Substitutions in a nanobody against a bacterial DapH/DapD/GlmU-related protein

The target, a DapH/DapD/GlmU-related protein: MDLRLEVLKSEAAVLIGDNVKINDYCHIGAITTISIFDNCLIGSRVTIVDHEHGVYVDAVGSNLSHPDTPPDSRELKGSPITIESNSWLGEGVVVLSGVTIGEGSIIGANAVVTHSIPKYSIAVGVPAKVIKKFNFTSNTWEKT

The starting nanobody, numbered sequentially along its chain: EVQLVESGGGLVQAGGSLRLSCVASGINIEDNPLAWYRQPPGNERDWVATIHRSMTNYADSVKGRFTVSRDNAKNTLYLQMNSLEPEDTATYYCWDHVSRIWGQGTLVTVSS

Structure prediction before any mutation:
Amino acid sequence: MDLRLEVLKSEAAVLIGDNVKINDYCHIGAITTISIFDNCLIGSRVTIVDHEHGVYVDAVGSNLSHPDTPPDSRELKGSPITIESNSWLGEGVVVLSGVTIGEGSIIGANAVVTHSIPKYSIAVGVPAKVIKKFNFTSNTWEKT
Amino acid sequence: EVQLVESGGGLVQAGGSLRLSCVASGINIEDNPLAWYRQPPGNERDWVATIHRSMTNYADSVKGRFTVSRDNAKNTLYLQMNSLEPEDTATYYCWDHVSRIWGQGTLVTVSS
Repeated sequence: MDLRLEVLKSEAAVLIGDNVKINDYCHIGAITTISIFDNCLIGSRVTIVDHEHGVYVDAVGSNLSHPDTPPDSRELKGSPITIESNSWLGEGVVVLSGVTIGEGSIIGANAVVTHSIPKYSIAVGVPAKVIKKFNFTSNTWEKT
Repeated sequence: EVQLVESGGGLVQAGGSLRLSCVASGINIEDNPLAWYRQPPGNERDWVATIHRSMTNYADSVKGRFTVSRDNAKNTLYLQMNSLEPEDTATYYCWDHVSRIWGQGTLVTVSS
């Protein structure tokens, strides 16, 4: 298994629960916290990185990064990532900072997860969108 | 206002035990990844332990001696320190990964 695991700041952590399977060529990089709960299956070439270079979204008090600066010189900004129990991330999935993937959810291959995914959901695409949710009354995966 | 306040530090002899508390106000820490760090006199701040829900991880120097835990009803993070050694002497800080705030710290002194 060829895993690139990086804890890039002294206050950062990567927490991995029981029975987590991480396939080859994954990249997990933290400046805050990345938590992967029990029984998750992480496909090959998955990227889970809780940070980015610079700030590009308006917020009160934020200094937006200027395009004339070198990207590597820009301040790292991070937000925690949580992968809840029993989730399956397909091959080549990318999980962006601040995302929670809810319990029992499935992320289709090569999806880019830019926003949190509810529990018991199937999401696909770039950006990832929920296409099915499990209905416990009917015991079926229903289209949304 | 979000605030973390550590307590429970003090002077203890080698081999002794202490329990540190970190009380959070202004936030609910139930789901937050939380950590304990320590800063020995004249040294850098070192990671001690992290907890997120039931998942815990410890620095090698404290494994088997320290236990991190939480009481969600009291919005409080704990560090149980057993078999203390002089090298455990430090100011201990709690850290909330979500709000990215530190507490003010509580001093632990372990005498030989």

All structures and outcomes described here were predicted by a model, and none was measured in an experiment.

The first step combined P33F+I51W+W95K+V98W, spread over the binder's three CDR loops. The starting design could not be placed reliably on the target, so the old residues had no known contacts. With these substitutions, the predicted verdict for binding was impairment. The variant could not be placed either, leaving the loss unexplained.

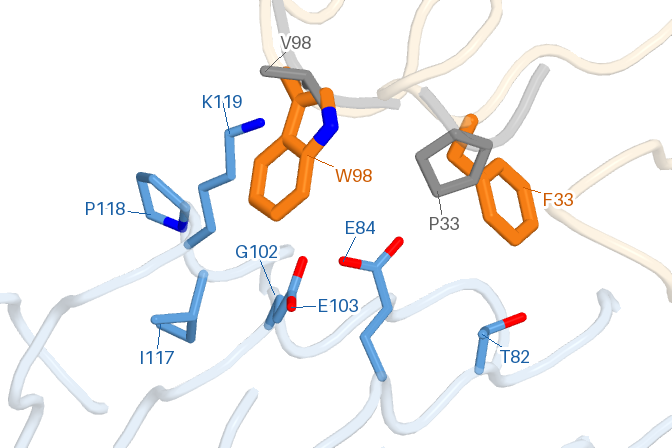
V98W and P33F near target Thr82, Glu84 and Ile117, with the old binder overlaid on the new pose (old side chains gray, new ones orange, target residues blue). Dashes in these pictures mark polar contacts in a single prediction; only those that persist from model to model count as bonds in the text.

The second step tried P33I+T50N+R53W+H97Y, again across all three loops at positions without known partners. On this combination, predicted binding suffered. No dependable pose emerged, and no single substitution could be blamed.

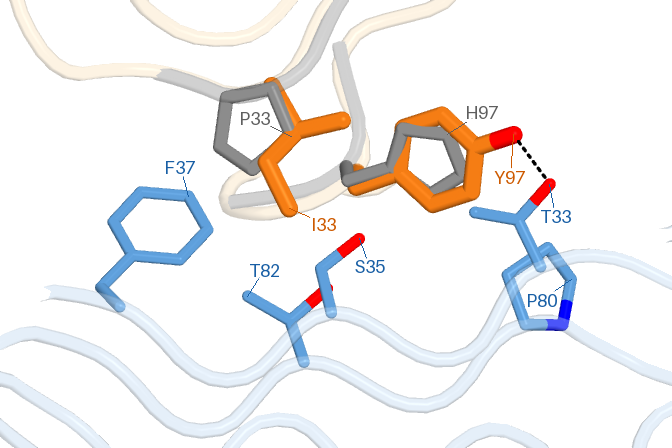
H97Y and P33I near target Thr33, Phe37 and Pro80, with the old binder overlaid on the new pose.

Next came P33I+M55S, in CDR1 and CDR2 of the still unplaced starting design. The pair yielded a binder predicted to grip less firmly than the parent sequence. Its position on the target remained uncertain.

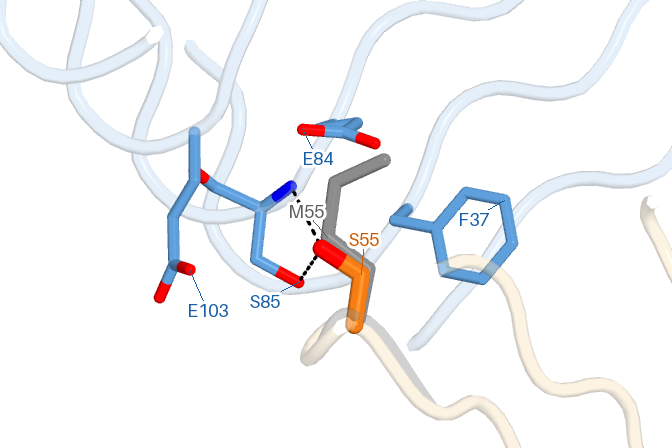
M55S near target Phe37 and Glu84, with the old binder overlaid on the new pose.

R100Q removed a positive charge from CDR3, where the arginine had no assignable partner. It was likely a setback for predicted binding. There was still no trustworthy interface to show why.

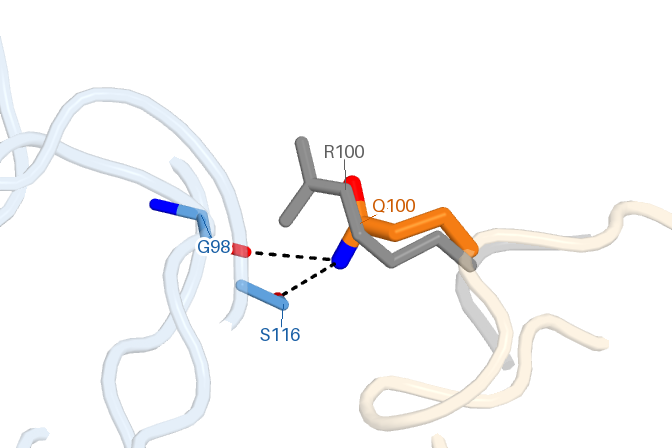
R100Q near target Gly98 and Ser116, with the old binder overlaid on the new pose.

T50S+N57K changed two polar CDR2 residues, neither with established contacts. Binding was expected to increase greatly, and the variant became the parent sequence. The binder now had a well-defined pose, with Ser50 and Lys57 against target Leu15 and Lys57 hydrogen bonded to the backbone of target Ile16. Lysine may have suited this strand because its long carbon chain can cover a leucine while its tip reaches a polar group, although the two substitutions were not separated.

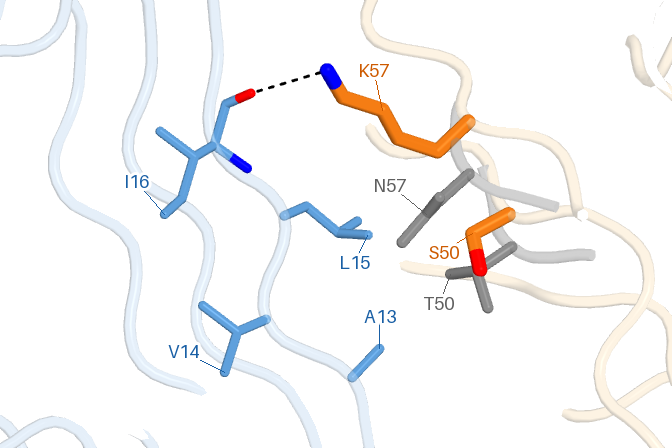
T50S and N57K beside target Ala13, Val14, Leu15 and Ile16.

S54K replaced a CDR2 serine that had no lasting contact with the target. The predicted verdict was essentially no change, and the substitution was not kept. The lysine also lacked a steady partner, so its charge presumably had little to act on.

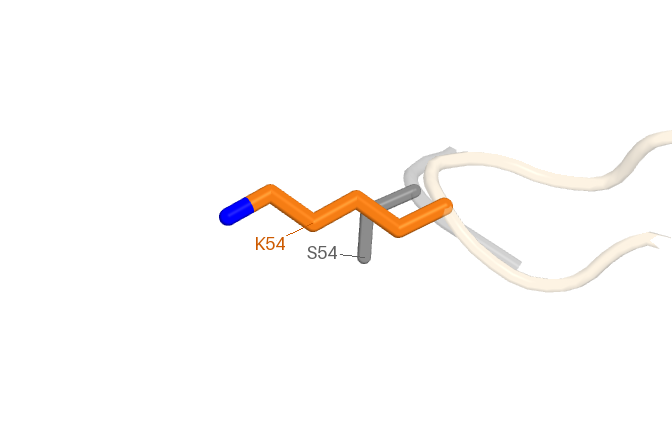
S54K, with no target residue near enough to be drawn.

The following step was S54K+M55L+H97E+R100K. In CDR2, Ser54 was free, while Met55 lay on target Leu15, Ile16, Ser35 and Phe37. In CDR3, His97 hydrogen bonded to the backbone of target Glu11 and touched Ala12 and Thr33. Binder Arg100 formed a salt bridge with target Glu11 and bonded to the Ile31 backbone, but sat near the like charge of Lys9. Predicted binding improved, and all four substitutions were carried forward.

Binder Lys54 now formed salt bridges with target Asp18 and Asp38, and Leu55 covered target Leu15, Ile16, Gly17 and Phe37. Glu97 rested on target Thr32 and Thr33, while Lys100 bonded to the target's Gly78 backbone, free of the Lys9 repulsion. Binder Tyr37 lost target Ser10, and Ser50 eased away from target Leu15. The binder had apparently shifted, which could explain why Lys54 found partners only in this company. The gain belonged to the group as a whole.

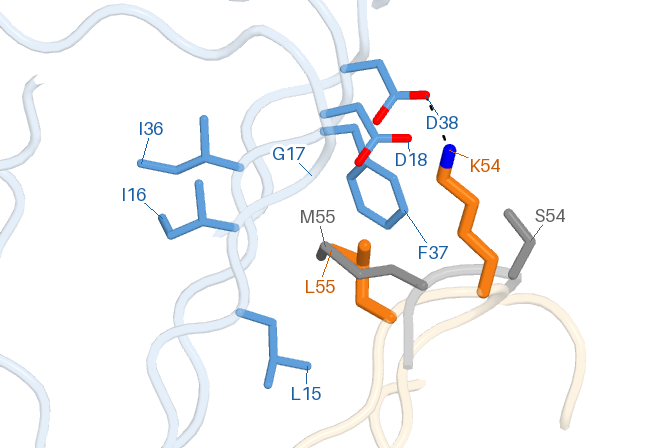
M55L and S54K beside target Leu15, Asp18, Phe37 and Asp38.

I51Y+R53K+L55F+T56F reworked CDR2. Ile51 and Thr56 only grazed target Leu15, Arg53 lay on target Phe37 and paired with Glu84, and Leu55 occupied the patch between target Leu15 and Phe37. The result was a binder predicted to grip far less firmly than the parent sequence. It no longer had a reliable pose. Three new aromatic rings may have crowded the loop, though the shorter lysine could also have contributed.

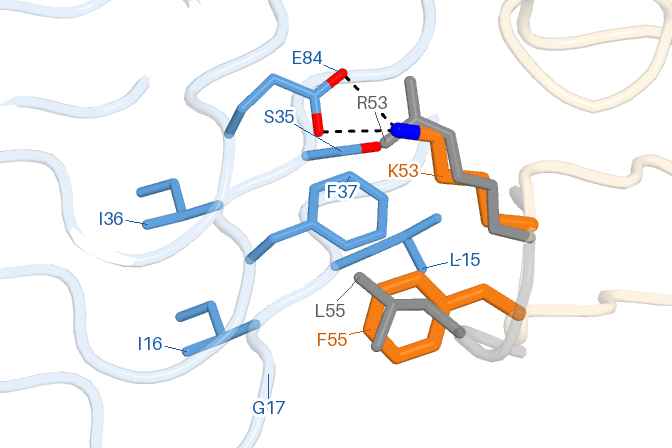
L55F and R53K beside target Leu15, Phe37 and Glu84.

E97H restored the original CDR3 histidine in place of the glutamate that rested on target Thr32 and Thr33. This was likely a setback for predicted binding, so Glu97 stayed. His97 touched target Thr33 and hydrogen bonded to it and to the Glu11 backbone. Binder Tyr37 regained target Ser10, while Leu55 lost target Gly17. The reversion showed that glutamate was favored here despite the histidine's added hydrogen bonds, perhaps because it seated CDR2 better.

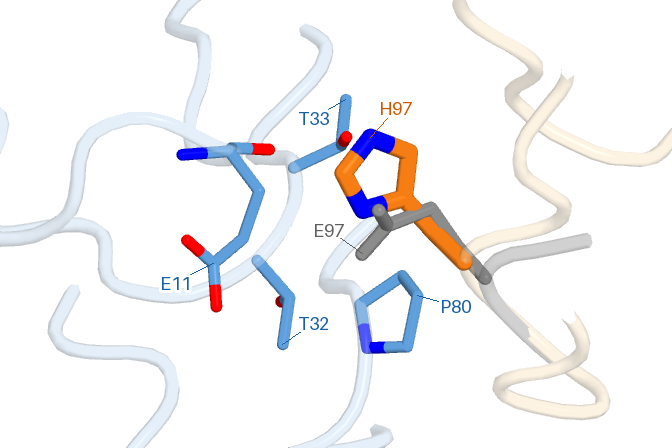
E97H among target Glu11, Thr32, Thr33 and Pro80.

R53Y replaced the CDR2 arginine that lay on target Phe37 and formed a salt bridge with Glu84. Binding was expected to decrease relative to the parent sequence. Tyr53 kept the contact with Phe37 but lost the salt bridge. Arginine probably fitted because its flat, charged end can serve an aromatic ring and a carboxylate together.

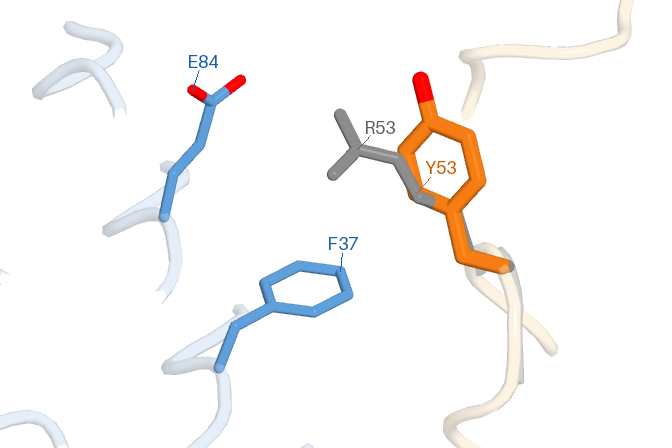
R53Y beside target Phe37 and Glu84.

K57F put an aromatic ring in place of the CDR2 lysine lying against target Leu15. The predicted verdict for binding was severe impairment, and the variant could not be docked with any certainty. A leucine neighbor might suggest a hydrophobic replacement, but this spot beside the target's backbone seemed to need a slender, flexible side chain with a polar tip.

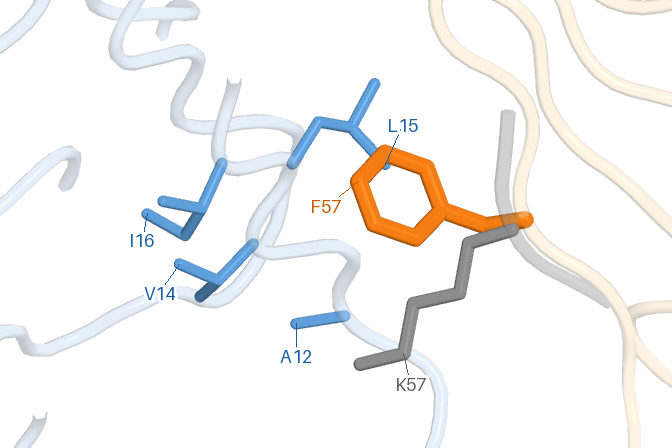
K57F near target Ala12, Leu15 and Ile16, with the variant overlaid on the parent's pose.

P33D changed the CDR1 proline that nestled against target Thr33 and Pro80. Predicted binding suffered badly. The aspartate touched and hydrogen bonded to target Thr33 but lost Pro80, while binder Leu55 lost target Gly17 and Glu97 came off target Thr33. A new hydrogen bond probably could not repay the loss of a rigid, nonpolar ring, and the added charge may have repelled binder Glu97.

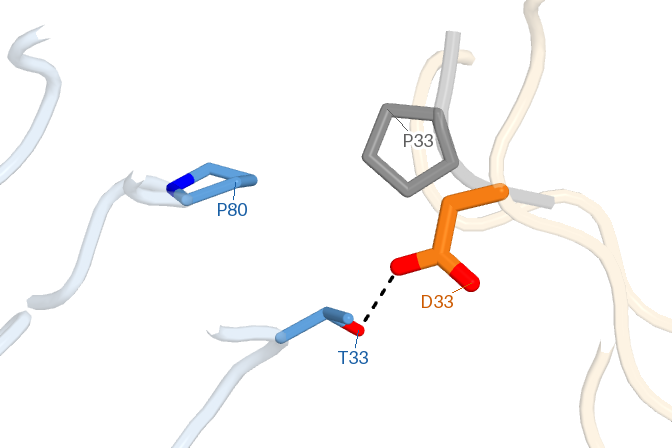
P33D beside target Thr33 and Pro80.

S50V replaced a serine at the base of CDR2 that only brushed target Ala13. It yielded a binder predicted to grip more firmly, which became the parent sequence. Val50 itself made just light contact with target Ala13 and Thr33. However, binder Lys57 moved from target Leu15 onto Ala13 and bonded to the Ala12 backbone, and Glu97 gave up its packing on target Thr32 and Thr33. The benefit may therefore have been indirect, with a small nonpolar side chain settling its neighbors.

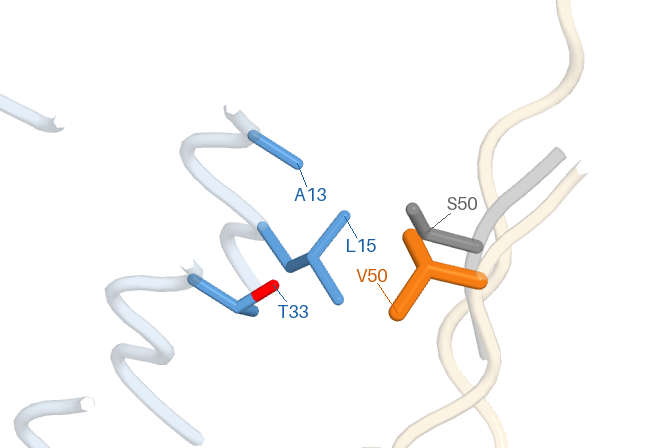
S50V near target Ala13, Leu15 and Thr33.

L55T+K57Y altered both the CDR2 leucine covering target Leu15, Ile16, Gly17 and Phe37 and the lysine holding target Ala12 and Ala13. The pair was likely a major setback for predicted binding. No credible pose remained. The result echoed the earlier phenylalanine at position 57, although the smaller, polar threonine may also have left the hydrophobic patch poorly covered.

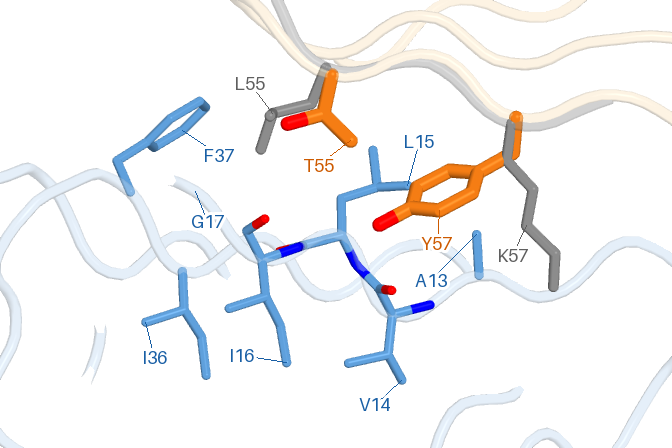
K57Y and L55T near target Ala13, Leu15 and Phe37, with the variant overlaid on the parent's pose.

H52R+K54L+T56S+V98A changed three CDR2 residues and one in CDR3. His52 hydrogen bonded to target Ser35 and lay against Ser35, Phe37 and Thr82, while Lys54 paired with target Asp18 and Asp38. Thr56 and Val98 merely skimmed target Leu15 and Pro80, respectively. Binding was expected to decrease sharply, and the pose became indeterminate. Losing the histidine's fit and the lysine's salt bridges was a plausible cause, but neither was tested alone.

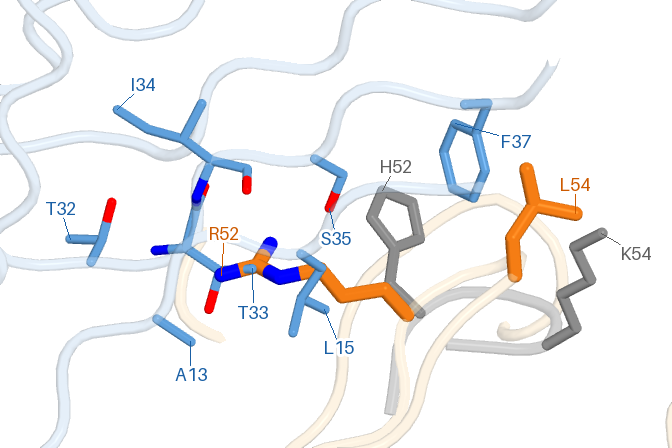
H52R and K54L near target Leu15, Ser35 and Phe37, with the variant overlaid on the parent's pose.

The best design overall carried S50V on top of the earlier retained changes, differing from the start by T50V+S54K+M55L+N57K+H97E+R100K. It was predicted to bind far better than the starting nanobody, with a confidently modelled interface.

Its sequence: EVQLVESGGGLVQAGGSLRLSCVASGINIEDNPLAWYRQPPGNERDWVAVIHRKLTKYADSVKGRFTVSRDNAKNTLYLQMNSLEPEDTATYYCWDEVSKIWGQGTLVTVSS

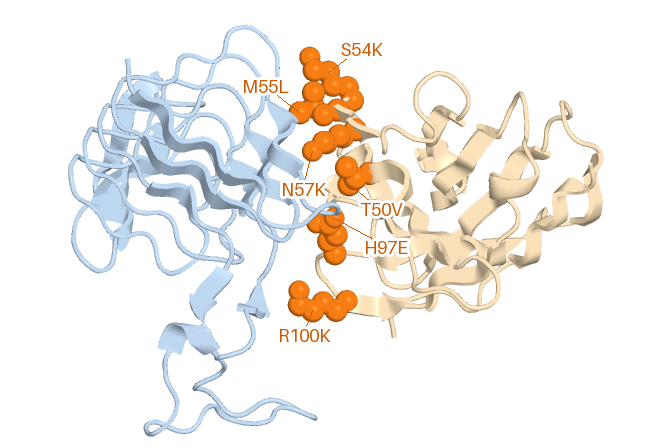
The final complex, with the target in pale blue, the binder in pale orange and the side chains that differ from the start as orange spheres.

The predictions favored a binder whose CDR2 covered the target's Leu15 and Phe37 patch and met the acidic residues around it. Leu55 supplied the nonpolar center, and His52 a compact ring bonding to target Ser35. Positive side chains suited the rim, with Arg53 reaching target Glu84 and Lys54, in the right setting, target Asp18 and Asp38. Flexible Lys57 held the target's Ala12 backbone, and position 50 did best with a small nonpolar valine.

Outside CDR2, the predictions favored Pro33 against target Thr33 and Pro80, and Glu97, which in the final model hydrogen bonded to target Thr33 and its backbone and touched Pro80. Binder Lys100 bonded to the target's Gly78 backbone, and framework Tyr37 and Trp47 rested on target Glu11, though none of these was varied alone in this pose. The predictions argued against an aromatic ring at binder position 57, aspartate at 33, tyrosine at 53, histidine at 97 and several bulky additions to CDR2 at once.